# Editing a nanobody against a SiaC family regulatory phosphoprotein

The starting design is a nanobody resting on a largely helical face of its target, a SiaC family regulatory phosphoprotein from Reichenbachiella sp.

Target: MKINSDTNLYYLNPTGSTPSIRIDSKLGVLEISGVSAPDDPLSFYGHLYTLLSKFEEEELQVIDVKIALKKIIDSQSYLFILIKRLISFSKAGKQINISWYYEKNAEEILLTGKDISQQYNYPFQFKEVFKINYELLKAG

Starting nanobody: QVQLVESGGGLVRTGGSLRLSCAASGSTLSNLIIKWYRQAPGLQREWIATILNPRYKVYASSVEGRFTGSRENEETVYLYLNNLEPEDTAVYYCEVFSLRTMEDYWGQGTQVTVSS

Predicted complex (target, then binder):
């Protein structure tokens, strides 16, 4: 796994069991796309949680969060933790926009997004798509 | 019940170095996320470093290249402050976040003063 040496930019290629990640802390971008079934979810999501600290450095920021997961295996609790972290930045005056993508007929994925939104009383934009692949978020 | 104690602060001249420590009692620091903040008089608290393990560490631009976070063992995390300047004068805090319990713990802070 290669890590970009620029501390404000981070990109992780997807695998069959881990999503792609794109972070641009200066532009306020977080994109997570693919399959979330990591062998070690504590390490995977702990690293991602660590990288989110770069958002604290920027004073005026809108953070656009796009989450496009077609499967979530044994890692749902870490998504709750990650999203709680992101929402907490709004207390410091940042605007946090969360877009939750789901495939048509993927009721379990849609329900997961609604559960997180309801638990934290925080609105998501829910976006139905025909197919999630790692290129979906790159095209916009 | 985790108790965090920062130490290692003090008075140092411009260009000097210090090693701060953050030690936990009642638990170990393994698999916890360690964050360092500082707060200068009259300013808002500033994030400076986040350390998960030796491989995964991030730093604020203001300290990158001068400060180094290290987890030397399961009980103590260090922050090495090099090439210190008067602008680095602040109270330094460690914060620990548990991914298991979702709880935050803070230390009381340690004062760093950099003289001309």
């Amino acid at each position: 796994m290669k890590i970009n040496s620029d501390t404000n930019l981070y990109y992780l290629n997807p695998t069959g069991s881990t999503p792609s990640i794109r972070i641009d802390s200066k532009l306020g971008v977080l994109e997570i796309s693919g399959v979330s079934a990591p062998d070690d979810p504590l390490s995977f999501y702990g690293h991602l949680y660590t990288l989110l600290s770069k958002f604290e450095e920027e004073e005026l920021q809108v953070i656009d969060v796009k989450i496009a997961l077609k499967k979530i295996i044994d890692s749902q609790s870490y998504l709750f933790i990650l999203i709680k972290r992101l929402i907490s930045f709004s207390k410091a005056g940042k605007q946090i926009n969360i877009s939750w993508y789901y495939e048509k007929n993927a009721e379990e994925i849609l329900l997961t997004g609604k559960d997180i939104s309801q638990q934290y009383n925080y609105p998501f934009q829910f976006k139905e798509v025909f197919k999630i692949n790692y290129e979906l978020l790159k095209a916009g | 019940q985790v108790q965090l104690v920062e130490s290692g602060g003090g008075l140092v001249r411009t260009g000097g170095s210090l090693r701060l420590s953050c030690a936990a009692s009642g638990s170990t620091l393994s698999n916890l996320i360690i964050k360092w903040y500082r707060q200068a008089p009259g300013l808002q608290r500033e994030w400076i470093a986040t350390i998960l393990n030796p491989r995964y560490k991030v730093y604020a631009s203001s300290v990158e290249g001068r400060f180094t976070g290290s987890r030397e063992n399961e009980e103590t995390v260090y922050l090495y402050l090099n090439n210190l300047e008067p602008e680095d004068t602040a109270v330094y805090y460690c914060e620990v976040f548990s991914l298991r319990t979702m709880e935050d713990y803070w230390g009381q802070g340690t004062q760093v003063t950099v003289s001309s």

Numbering is sequential along each chain, not by an antibody scheme. CDR2 lies along target G46 to K54, CDR3 covers target L42, Y49 and I81, and the framework reaches target E56 and E57. All structures and binding changes here are computed predictions, not observations.

Each mutant is made from the current lead, initially the starting design, and compared with it. Edits always name binder residues.

## 1. R55F and Y56G

Q: In CDR2, R55 has no lasting contact, while Y56 packs against target H47. What do R55F and Y56G do?

A: The pair is predicted to be very damaging and is dropped. No reliable pose emerges. Glycine may remove useful packing and loosen the loop, though neither edit is tested alone.

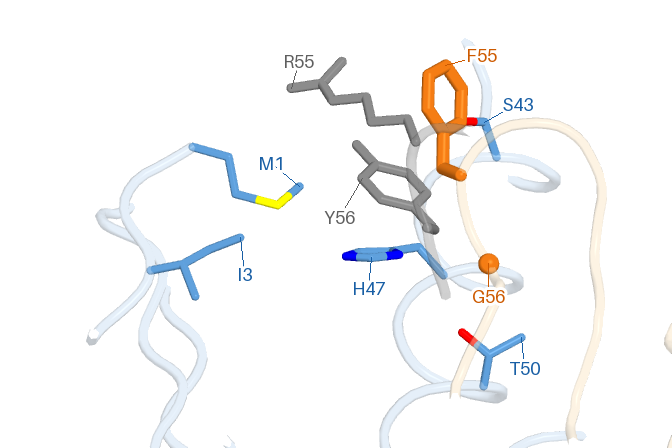
R55F and Y56G near target H47 and T50, with old side chains gray, new ones orange and target residues blue. Throughout, dashed lines are the polar contacts of just the one model drawn; some don't hold up in repeat predictions, and the text doesn't count them.

## 2. L52E and Y56I

Q: CDR2's L52 touches target G46 and H47, and Y56 touches H47. What about L52E with Y56I?

A: The modelled interaction gets stronger, making this the current lead. E52 packs against and hydrogen-bonds to target H47 and T50, while I56 meets target I3 and H47. Some packing elsewhere is lost. The polar partners plausibly suit glutamate, but the credit belongs to the pair.

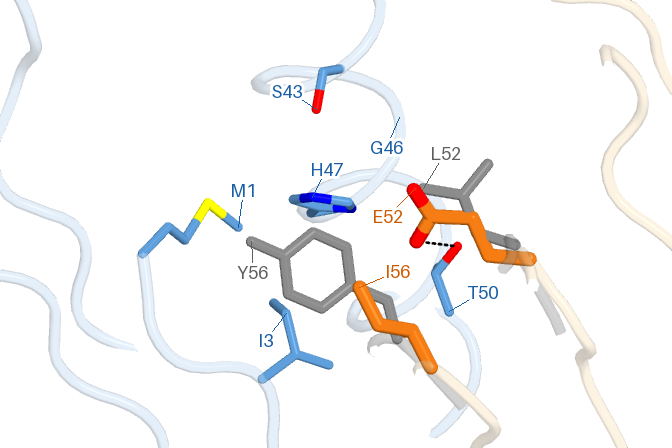
L52E and Y56I beside target G46, H47 and T50.

## 3. K57R, Y59L and R100H

Q: In CDR2, K57 grazes target S5 and Y59's backbone hydrogen-bonds to target K54. CDR3's R100 touches target L42. How do K57R, Y59L and R100H fare?

A: This mutant is expected to be a much weaker binder and is discarded. Without a dependable pose, the cause stays unclear.

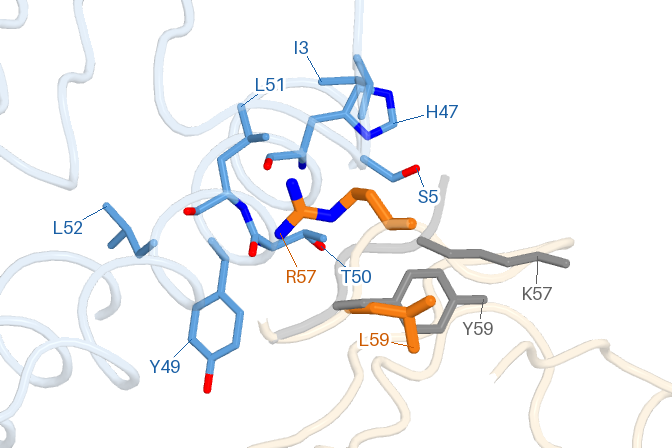
K57R and Y59L, laid onto the earlier pose, near target S5 and T50.

## 4. L99M

Q: CDR3's L99 rests on target L42 and I81. What does L99M change?

A: It is predicted to be advantageous and joins the current lead. M99 keeps those partners and adds target Y45, G46 and Y49. Its longer, flexible side chain probably fits this hydrophobic patch more fully.

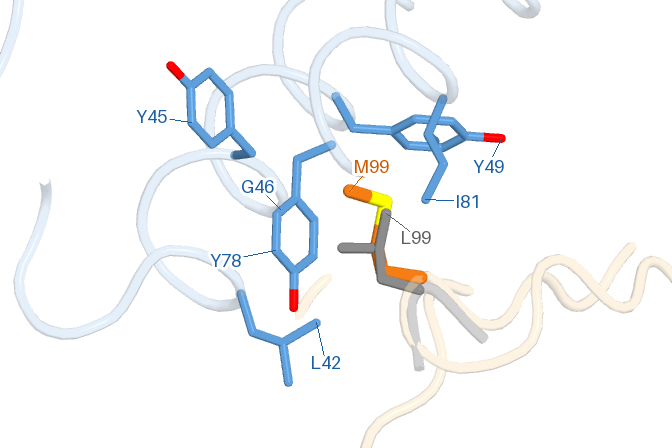
L99M among target L42, Y45, Y49 and I81.

## 5. L32Y, P54N and R55E

Q: L32 in CDR1 and P54 and R55 in CDR2 make no lasting target contact. What follows from L32Y, P54N and R55E?

A: Together they are expected to help, and all are kept. The new residues also stay off the target, although binder V58 gains packing on target L51. Loop shape or charge may matter, but the contacts give no clear explanation.

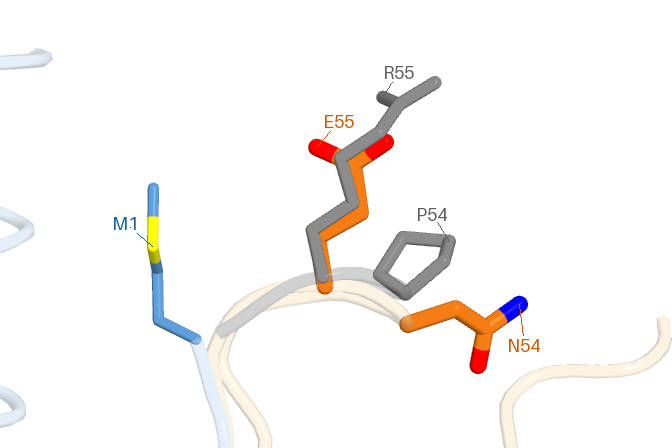
P54N and R55E with target M1.

## 6. E55D

Q: E55 has no steady partner. Does shortening it with E55D matter?

A: The edit is predicted to be tolerated, without gain, so E55 stays. D55 is equally unengaged, which probably explains the indifference, though binder V58 loses its contact with target L51.

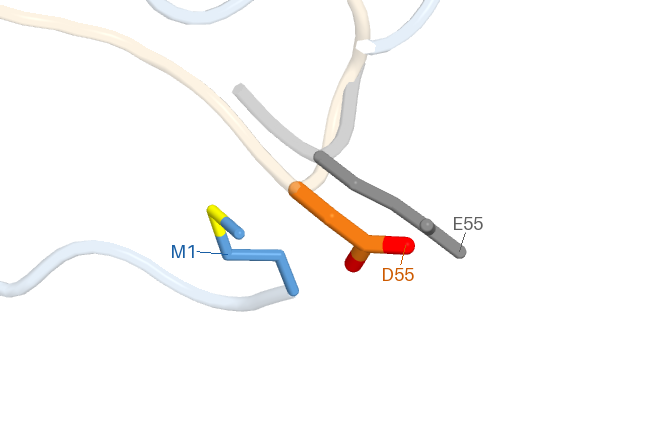
E55D with target M1.

## 7. E52T and R100W

Q: E52 hydrogen-bonds to target H47 and T50, and R100 leans on target L42. What happens with E52T and R100W?

A: The modelled interaction gets much weaker, and neither is kept. T52 bonds only to target T50, W100 hardly reaches L42, and binder K35 loses its hydrogen bond to target Y49. Threonine may be too short to span both partners, but W100 could also contribute.

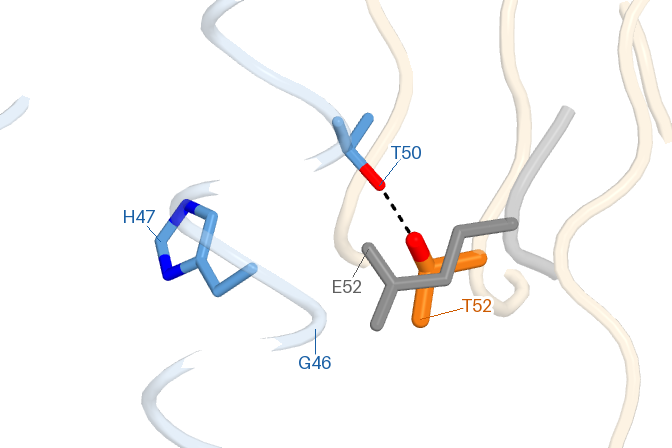
E52T beside target G46, H47 and T50.

## 8. I56M and V58N

Q: I56 now lies against target H47 and T50, and nearby V58 against target T50, L51 and K54. How about I56M with V58N?

A: They are expected to hurt badly and are set aside. M56 has no stable contact, N58 only brushes K54, and binder K35's bond to target Y49 disappears. Compact, branched hydrophobic residues seem to sit better on this helix.

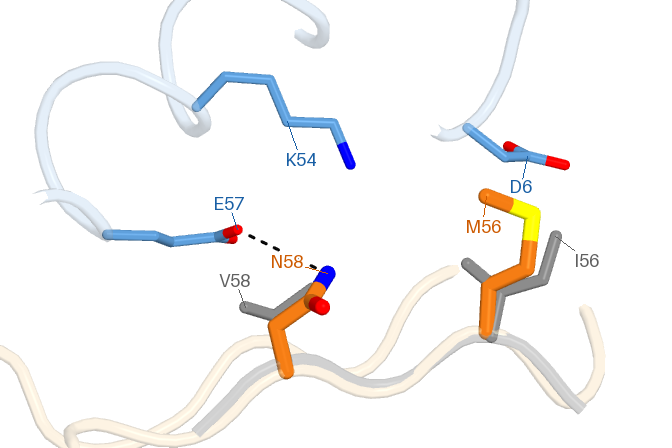
I56M and V58N near target K54, with the old binder laid onto the new pose.

## 9. E52R, F97T and R100H

Q: E52 holds target H47 and T50. In CDR3, F97 covers target Y49 and I81, and R100 touches target L42. What do E52R, F97T and R100H bring?

A: A much weaker binder is expected, so the current lead stands. R52 packs on target G46 and T50 without hydrogen bonds, T97 and H100 make only glancing contact, and M99 loses target Y45 and G46. Polar and hydrophobic losses probably combine.

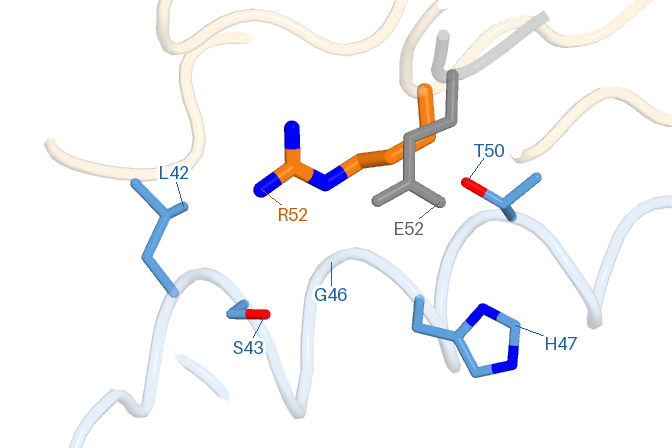
E52R near target G46, H47 and T50.

## 10. K35A

Q: CDR1's K35 hydrogen-bonds to target Y49 and sits near the positive target R85. What is the effect of K35A?

A: Predicted binding is essentially unchanged, and K35 remains. A35 makes no contact, while binder E64 gains a hydrogen bond to target T7. Relief from charge repulsion may offset the lost bond.

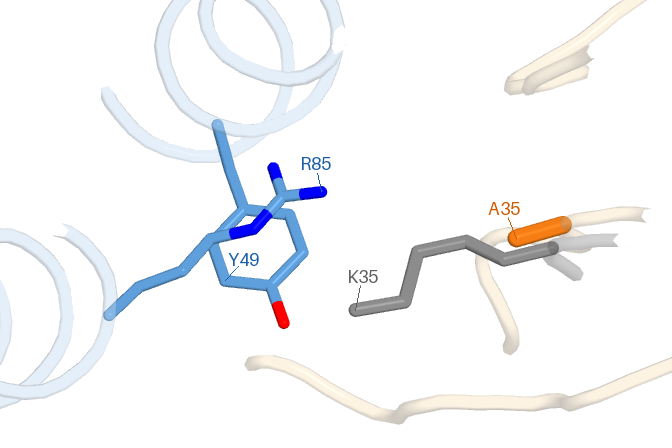
K35A with target Y49 and R85.

## 11. V58T

Q: V58 nestles against target T50, L51 and K54. What does the similarly shaped V58T do?

A: It is predicted to be damaging and is dropped. T58 hydrogen-bonds to the backbone of target S5 but gives up the packing. As with asparagine, polarity appears a poor trade here.

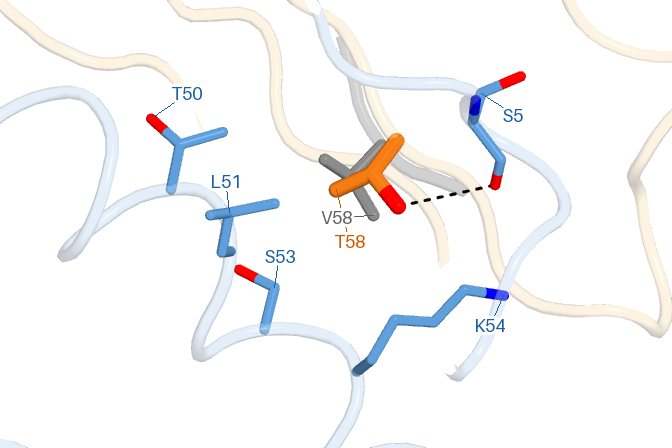
V58T near target S5, T50, L51 and K54.

## 12. T50S and R100T

Q: Binder T50, in CDR2, packs on target T50 and hydrogen-bonds to target S53. R100 meets target L42. How do T50S and R100T compare?

A: Both together are predicted to be tolerated, but are not adopted. S50 keeps the hydrogen bond without the packing, T100 still meets L42, and E52 gains a bond to target H47's backbone. Retaining the hydroxyl may be enough at position 50.

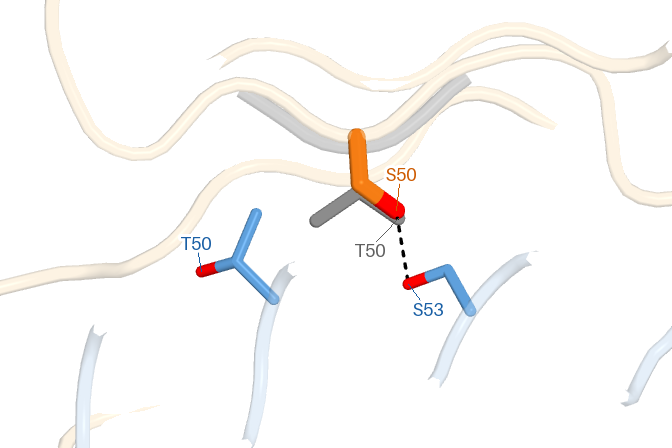
T50S beside target T50 and S53.

## 13. I33L

Q: CDR1's I33 packs against target Y49. What comes of its isomer, with I33L?

A: The modelled interaction gets weaker, so I33 stays. L33 still touches Y49, while binder K35 swaps its Y49 bond for a salt bridge with target E56. Since K35A removes that bond harmlessly in the model, leucine's shape may be the problem.

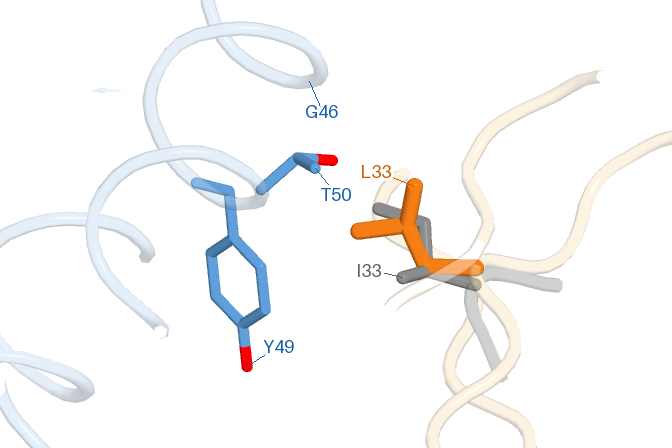
I33L near target G46, Y49 and T50.

## 14. E55I

Q: E55 makes no lasting contact. What if E55I makes it hydrophobic?

A: No real change in binding is predicted, and the current lead stands. I55 finds no partner either, suggesting that negative charge here is dispensable.

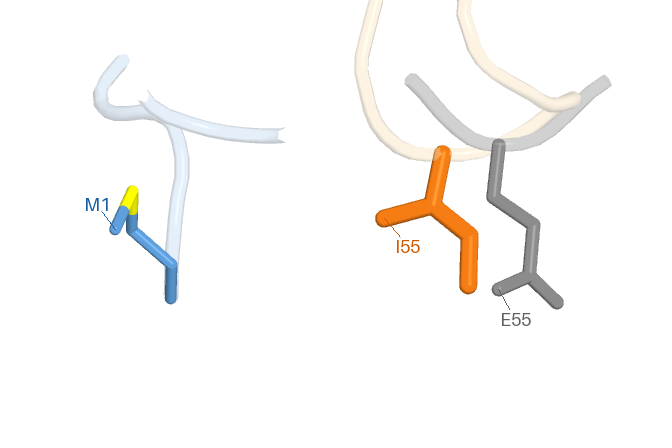
E55I with target M1.

## 15. E52Y

Q: E52 packs on and bonds to target H47 and T50. How does E52Y fare?

A: It is expected to hurt severely and is discarded. No trustworthy pose is found. The bulky ring probably cannot fit or reproduce glutamate's hydrogen bonds.

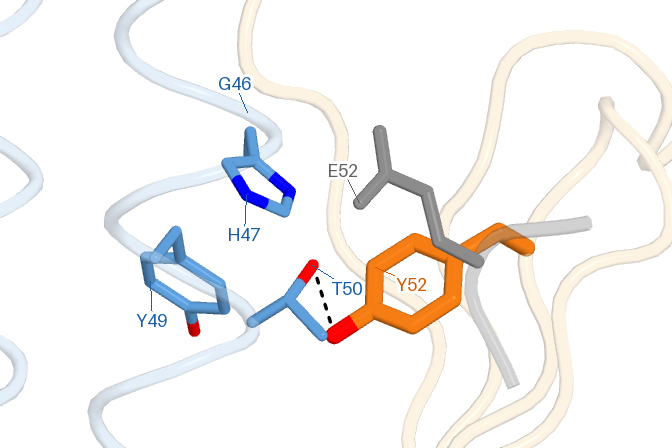
E52Y near target G46, H47, Y49 and T50.

## 16. Y59R

Q: Y59 bonds to target K54 through its backbone. What does Y59R do?

A: It is predicted to be very damaging and is not kept. R59 forms a salt bridge with target E59 and the pose shifts. Binder I33 and K35 find new partners, but framework W47 loses target S53 and K54. The salt bridge may favor a poorer overall fit.

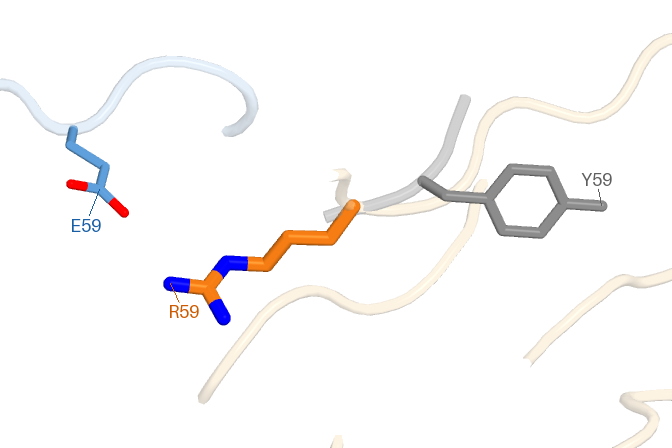
Y59R and target E59, with the old binder laid onto the new pose.

## What this target wants

The best design is the mutant from trial 5, carrying L32Y, L52E, P54N, R55E, Y56I and L99M. Its interface is modelled with confidence, and it is expected to be a much stronger binder than the start.

Final nanobody: QVQLVESGGGLVRTGGSLRLSCAASGSTLSNYIIKWYRQAPGLQREWIATIENNEIKVYASSVEGRFTGSRENEETVYLYLNNLEPEDTAVYYCEVFSMRTMEDYWGQGTQVTVSS

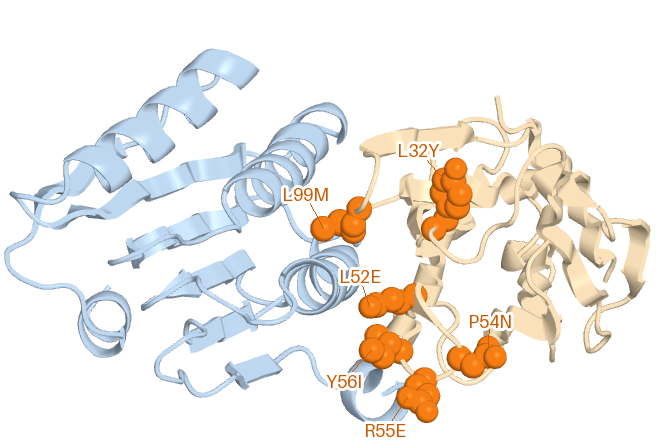
The final complex, with the target pale blue, the binder pale orange and changed side chains as orange spheres.

The predictions favor glutamate at binder position 52, bonding to target H47 and T50, with hydrophobic I56 and V58 along the same helix. They favor methionine at 99 and isoleucine at 33 around target Y49, where F97 also packs, though it is never edited alone. Binder Y37, W47 and S61 hold target E56 and E57, but their replaceability is untested.

Binder positions 35 and 55 appear flexible, and 50 and 100 accept serine and threonine together. The predictions argue against tyrosine at 52, polar residues at 58, leucine at 33 and arginine at 59, and against trading established packing for a new hydrogen bond or salt bridge.